# Reading a Minibinder's Interface with a CRM Domain

The surface this binder covers is a target helix rich in lysine and arginine, with a glycine and an alanine among those long side chains and a strand alongside. It belongs to a CRM domain-containing protein from Bacillota.

Target sequence: MLTGKQRAKLKQESHDFKPVINIGKFSVTDELIKAIDEALEARELIKIKILNNNMDDQEEIIDTIIEKTGSEFISHLGSIFTIYRKNNDNKYEL

Starting minibinder, 66 residues: SYAERRRREMLRVARSLLRRLRAAETEDEENRVFDGYIDMSDDYAEVKREVINAVFNLLFAVLRAR

Backbone model:
């Protein structure tokens, strides 16, 4: 589990990141979870955008994704949220 | 200008975070200050990145100096 200091560091590192995944009207599908898992394994730290055509509660979407991918929440600004999951590279040395 | 006002407002929040960090007596209090930094960086996302990063570096420097 990340501390506030660790989350703040990752937030700072992610500042200029662009979303690598968009969540559309079908919301959280098995295909989406697989794509997120692969992105986390490739990058550890990613941004995801919830598109305007998604009508679901954004907090529920985020909570579901965190649970299903075993990732950790970093930040949520507007329709974009940031998550982290350490891989074997441990790029951010946590 | 609007941008200058937003930066000054953010810096007031940053100054408050620095005071709280200096006064913090537990690791939990320290971590809550950094949670506050995260909120500030989101609330003032339009402020130049170098300024937002400088606040982080200053908070970390204060933390290390203790």
């Amino acid at each position: 589990m990340l501390t506030g200091k660790q989350r703040a560091k990752l937030k700072q590192e992610s500042h200029d990141f662009k979303p690598v995944i968009n969540i559309g009207k079908f919301s959280v599908t098995d295909e989406l979870i697989k794509a997120i898992d692969e992105a986390l394994e490739a990058r550890e730290l990613i941004k995801i955008k919830i598109l305007n055509n998604n009508m679901d509660d954004q907090e529920e979407i985020i909570d579901t994704i965190i649970e299903k991918t075993g990732s950790e929440f970093i930040s949520h600004l507007g329709s974009i949220f940031t998550i982290y999951r350490k891989n074997n590279d441990n790029k951010y040395e946590l | 200008s609007y941008a200058e006002r937003r930066r000054r407002e953010m810096l007031r929040v940053a100054r408050s975070l620095l005071r709280r960090l200096r006064a913090a007596e537990t690791e939990d209090e320290e971590n809550r200050v950094f949670d506050g930094y995260i909120d500030m960086s989101d609330d003032y996302a339009e402020v130049k990145r170098e300024v937002i990063n400088a606040v982080f570096n200053l908070l970390f420097a204060v933390l290390r100096a203790r």

Every structure and every shift in binding described here is a computed prediction, untested by experiment. Each design is compared with its parent, the best design so far.

## 1. Ala45→Gln

Problem: The binder's loop residue Ala45 rests against target Leu77. What happens with a longer, polar glutamine?

Solution: The change is predicted to diminish binding and is dropped. No reliable bound arrangement emerges, but the spot may suit a small side chain.

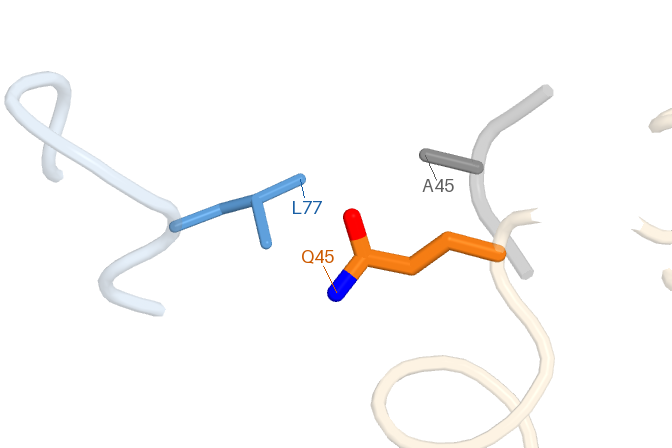
Ala45→Gln near target Leu77, with the old side chain gray, the new one orange and the target residue blue. The close-ups each come from a single predicted structure, whose polar contacts are dashed; the discussion ignores those that don't recur across predictions.

## 2. Phe34→Tyr/Asp35→Tyr

Problem: On binder helix 2, Phe34 covers target Gly4, Lys5 and Ala8, while Asp35 forms a salt bridge with target Arg7. How do two tyrosines compare?

Solution: The design greatly underperforms in silico, so the parent stays. Its placement is uncertain; a lost charge pair or a crowded hydroxyl could be responsible.

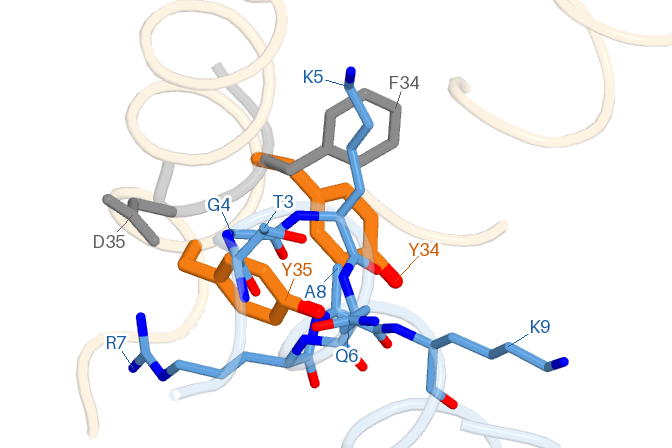
Phe34→Tyr/Asp35→Tyr overlaid on the parent's pose, near target Gly4, Lys5, Arg7 and Ala8.

## 3. Asp35→Ser/Ile38→Ala

Problem: Binder Asp35 pairs with target Arg7, and Ile38, a turn along, nestles against target Arg7, Ala8 and Lys11. What does shortening both do?

Solution: This is a far poorer predicted binder and is set aside. New contacts cannot be assigned, though losing charge and hydrophobic bulk together plausibly explains the result.

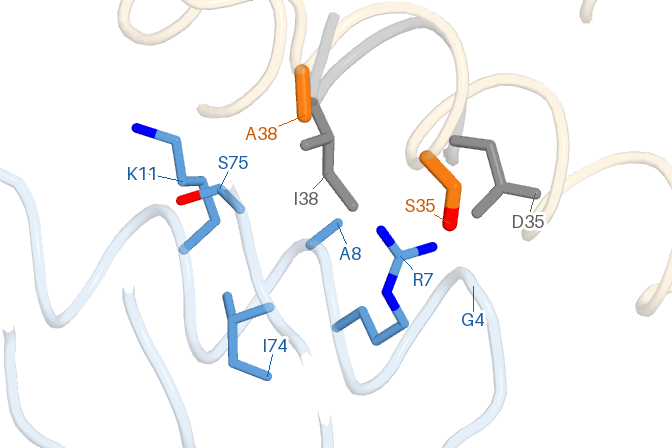
Asp35→Ser/Ile38→Ala overlaid on the parent's pose, near target Arg7, Ala8 and Lys11.

## 4. Glu30→Tyr/Phe34→Gln

Problem: On binder helix 2, Glu30 makes a salt bridge to target Lys5, and Phe34 lies over target Gly4, Lys5 and Ala8. What if the aromatic ring sits at 30 instead?

Solution: The pair is predicted to be highly damaging and is discarded. The complex is poorly defined, perhaps because glutamine cannot replace a flat, nonpolar face.

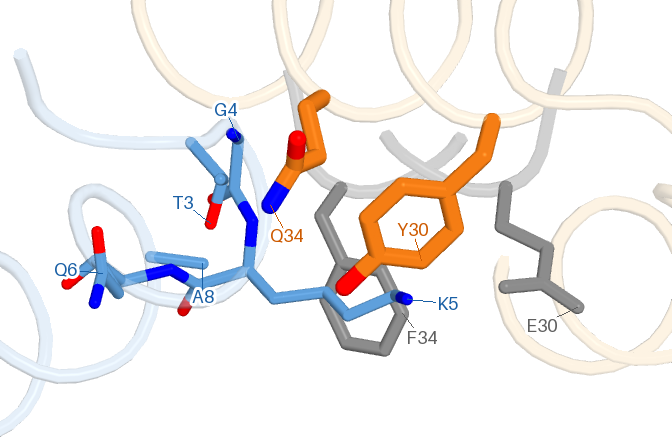
Glu30→Tyr/Phe34→Gln overlaid on the parent's pose, near target Gly4, Lys5 and Ala8.

## 5. Glu30→Tyr/Arg49→Tyr

Problem: Binder Glu30 pairs with target Lys5; Arg49, on helix 3, touches target His15 and pairs with target Asp16. How do tyrosines fare here?

Solution: The design is predicted to bind much more weakly, and the parent stands. No clear binding mode appears, possibly because neutral tyrosine sustains neither salt bridge.

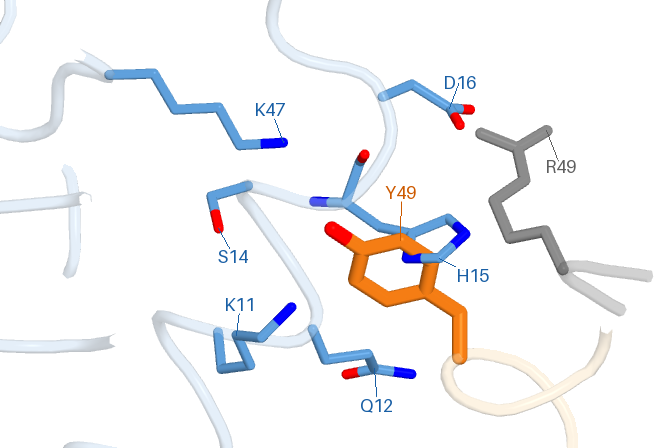
Arg49→Tyr overlaid on the parent's pose, near target His15 and Asp16.

## 6. Glu27→Ser

Problem: Glu27, on binder helix 2, also forms a salt bridge with target Lys5. What follows from a small, neutral serine?

Solution: Serine underperforms in silico and is not kept. Its contacts are uncertain, but less attraction to the lysine is a reasonable inference.

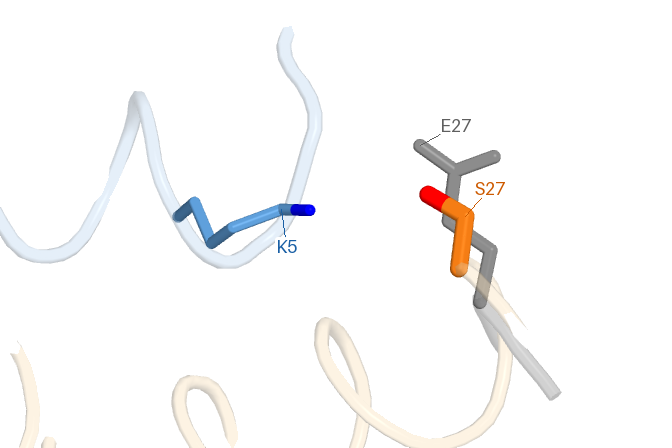
Glu27→Ser beside target Lys5.

## 7. Ile38→Glu/Ala45→Tyr

Problem: Binder Ile38 meets target Arg7, Ala8 and Lys11, and binder Ala45 meets target Leu77. What do an acid and a ring bring?

Solution: Together they are predicted to diminish binding sharply, so both are dropped. The model cannot place this binder securely. Position 38 may need nonpolar packing despite its positive neighbours, and tyrosine may crowd 45.

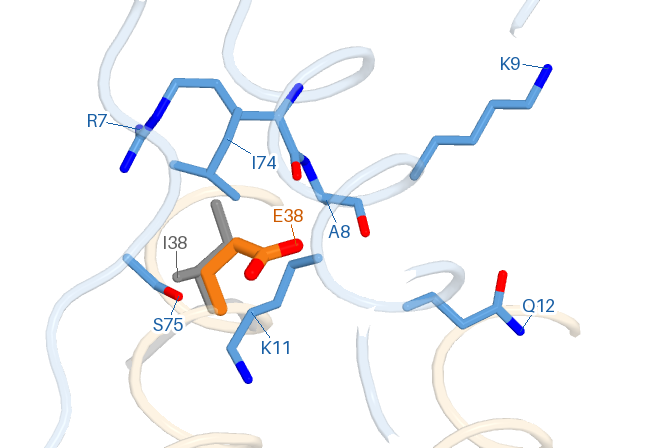
Ile38→Glu overlaid on the parent's pose, near target Arg7, Ala8 and Lys11.

## 8. Asp35→Tyr

Problem: What happens when binder Asp35, the partner of target Arg7, becomes tyrosine on its own?

Solution: The result is a much poorer predicted binder, and aspartate stays. No dependable complex emerges. This change is costly even without design 2's other tyrosine, probably because the salt bridge disappears.

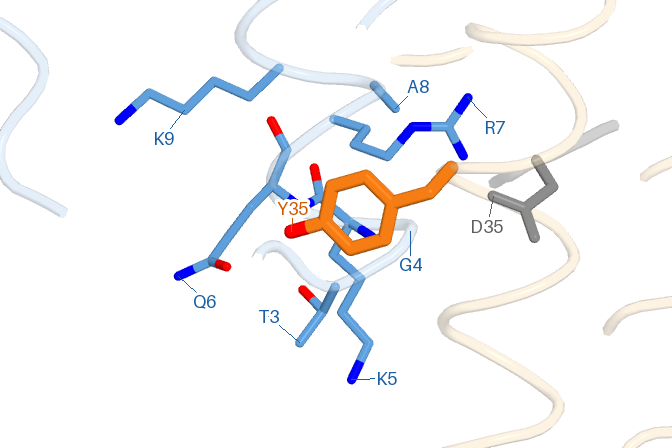
Asp35→Tyr overlaid on the parent's pose, near target Gly4 and Arg7.

## 9. Arg64→Asp

Problem: Arg64, late in binder helix 3, has no lasting contact with the target. What does reversing its charge do?

Solution: The reversal is predicted to boost binding, and this design becomes the parent. Asp64 makes no consistent contact either, so contacts do not explain the gain. Longer-range attraction to the positive target helix might.

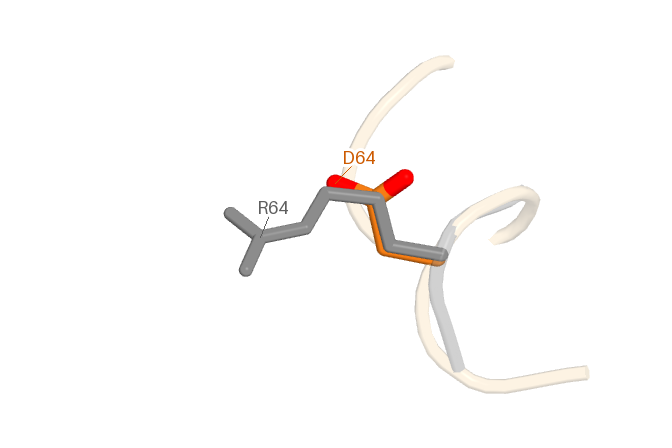
Arg64→Asp, with no target residue close enough to draw.

## 10. Asn31→Val/Arg49→Val

Problem: Asn31, on binder helix 2, touches target Thr3 and Gly4 and hydrogen-bonds to the backbone of Gly4 and Lys5. Binder Arg49 starts out against target His15 and Asp16. How do two valines compare?

Solution: They underperform severely in silico and are abandoned. The bound geometry is unclear, though valine's lack of polar side-chain groups is a likely factor.

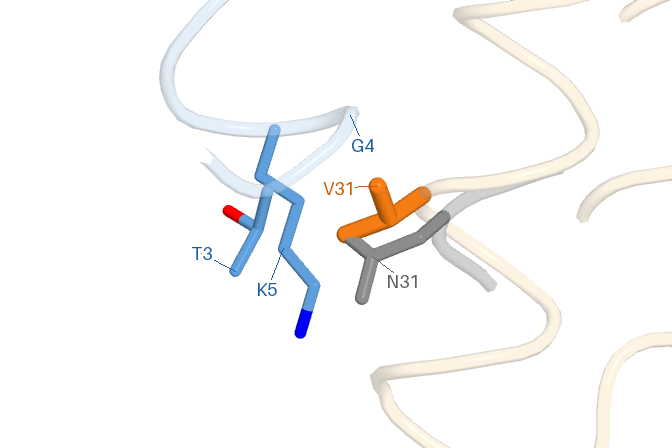
Asn31→Val overlaid on the parent's pose, near target Thr3, Gly4 and Lys5.

## 11. Phe60→Tyr

Problem: Phe60, on binder helix 3, just grazes target Lys5. Does adding a hydroxyl matter?

Solution: It is predicted to be very damaging, so phenylalanine remains. The variant has no trustworthy placement, and the old, light contact does not explain so large an effect.

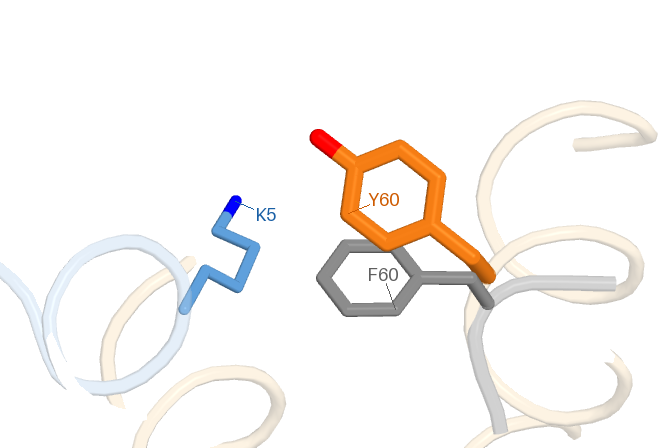
Phe60→Tyr beside target Lys5.

## 12. Phe34→Glu/Ser41→Glu

Problem: Binder Phe34 covers target Gly4, Lys5 and Ala8; Ser41, further along helix 2, brushes target Lys11. How do two acids fare against this basic surface?

Solution: The design is predicted to bind far more weakly and is discarded. Its contacts are unresolved, but added charge seems a poor substitute for the ring's packing.

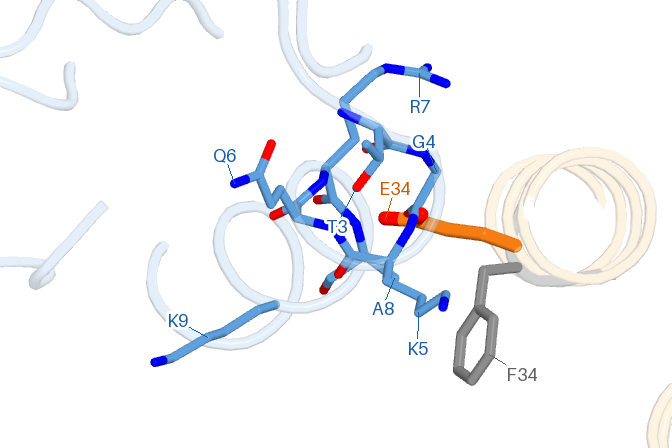
Phe34→Glu overlaid on the parent's pose, near target Gly4, Lys5 and Ala8.

## 13. Ala45→Glu/Leu59→Met

Problem: In this parent, Ala45 only skims target Leu77, and Leu59 on helix 3 has no regular target partner. What do glutamate and methionine do?

Solution: They make a poorer predicted binder, and the parent stays. Glu45 leans on target Leu77, binder Glu30 on target Lys5, and binder Asn53 on target Gln12. However, binder Glu27 loses its salt bridge to Lys5, and binder Tyr37 its hydrogen bond to Gln12. Those losses may outweigh the packing.

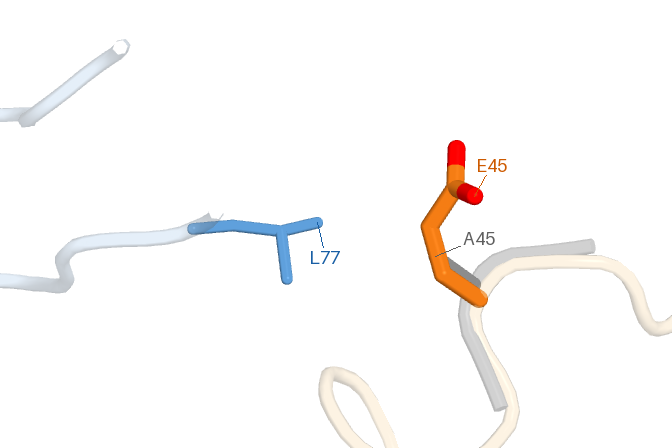
Ala45→Glu beside target Leu77.

## 14. Tyr37→Leu/Asp43→Glu

Problem: On binder helix 2, Tyr37 hydrogen-bonds to target Gln12, while Asp43 has no persistent target contact. What comes of a leucine and a longer acid?

Solution: The design strongly outperforms in silico and becomes the parent. Leu37 lightly touches target Ala8, and Glu43 remains unengaged. Binder Asn57 now hydrogen-bonds to Gln12, and binder Phe60 settles against target Lys5 and Ala8. Meanwhile, Lys5 loses its salt bridges to binder Glu27 and Glu30 and its backbone hydrogen bond to binder Asn31. A smaller residue at 37 may let helix 3 sit closer, though neither change is tested alone.

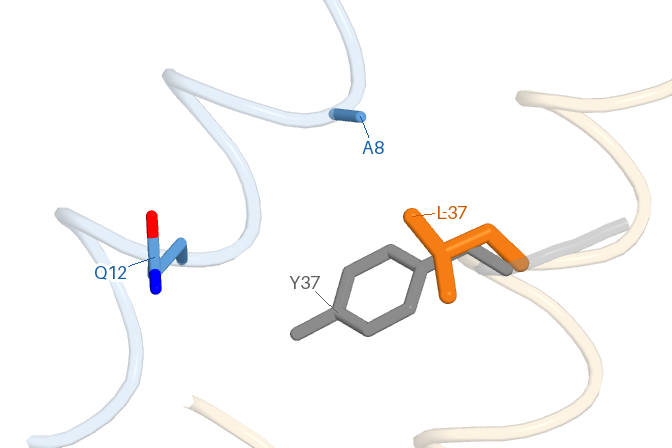
Tyr37→Leu near target Ala8 and Gln12.

## 15. Phe34→Leu/Asp35→Arg

Problem: Binder Phe34 still covers target Gly4, Lys5 and Ala8, and Asp35 still pairs with target Arg7. What about leucine and arginine?

Solution: The pair is predicted to diminish binding greatly and is dropped. Leu34 reaches Gly4 and Lys5 but misses Ala8, Arg35 finds no stable partner, and binder Asn31 lets go of Gly4. Reduced coverage and repulsion from Arg7 may both contribute.

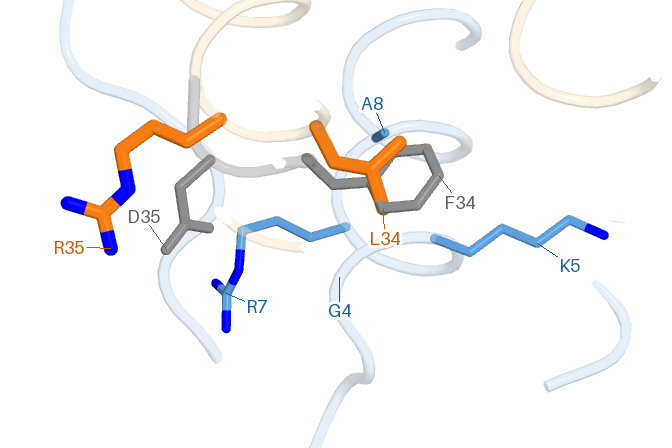
Phe34→Leu/Asp35→Arg near target Gly4, Lys5, Arg7 and Ala8.

## 16. Leu63→Ala

Problem: Leu63, on binder helix 3, lies against target Lys5. What does trimming it do?

Solution: Alanine is predicted to be tolerated, with binding essentially unchanged, and the parent is retained. Ala63 hardly reaches Lys5, suggesting that this contact contributes little.

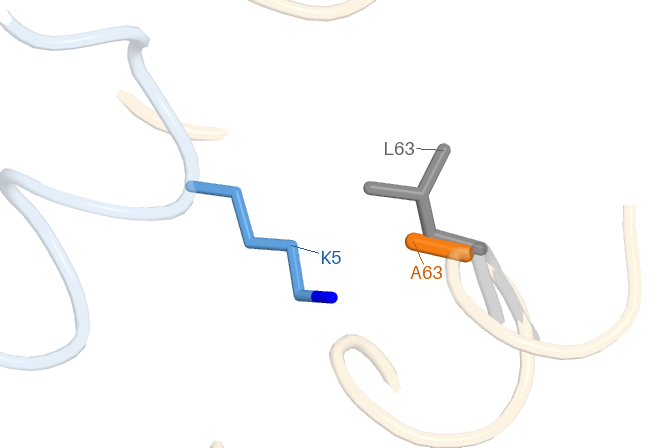
Leu63→Ala beside target Lys5.

## What this target wants from a binder

Design 14 ranks highest. It carries Tyr37→Leu/Asp43→Glu/Arg64→Asp and is predicted to bind much more tightly than the start, with a confidently modelled interface.

Its sequence: SYAERRRREMLRVARSLLRRLRAAETEDEENRVFDGLIDMSDEYAEVKREVINAVFNLLFAVLDAR

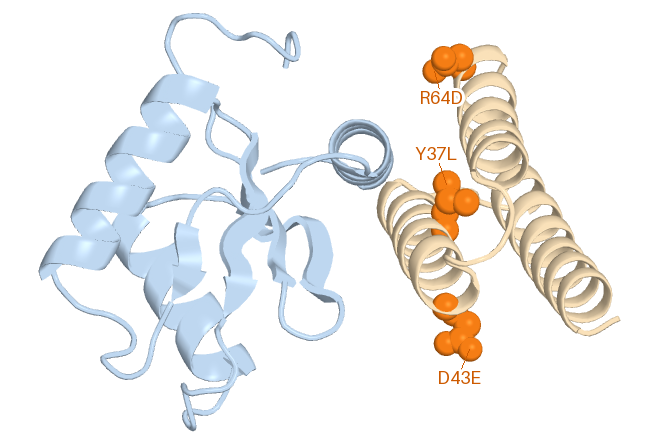
The final complex, with the target pale blue, the binder pale orange and the side chains of Leu37, Glu43 and Asp64 as orange spheres.

The predictions favor a nonpolar centre. Binder Phe34, Ile38, Phe56 and Phe60 surround target Ala8, with Phe34 also covering target Gly4. These small target residues plausibly leave room for large hydrophobic side chains.

Around that centre, they favor matched polar partners. Binder Asp35, Asp42 and, in the final model, Asp64 form salt bridges with target Arg7, Lys11 and Lys5, respectively. Binder Asn31 hydrogen-bonds to the target's Gly4 backbone, Asn53 and Asn57 to target Gln12, and Arg49 to target His15. Leucine at binder position 37 is favored together with glutamate at 43, while 63 accepts leucine or alanine.

The predictions disfavor tyrosine at binder position 35 or 60, serine at 27 and glutamine at 45, each tested alone. Every combination that replaces Asn31, Phe34, Ile38 or Arg49, or enlarges Ala45, also underperforms in silico. Negative charge appears to suit this target when it borders the hydrophobic centre and leaves that packing intact.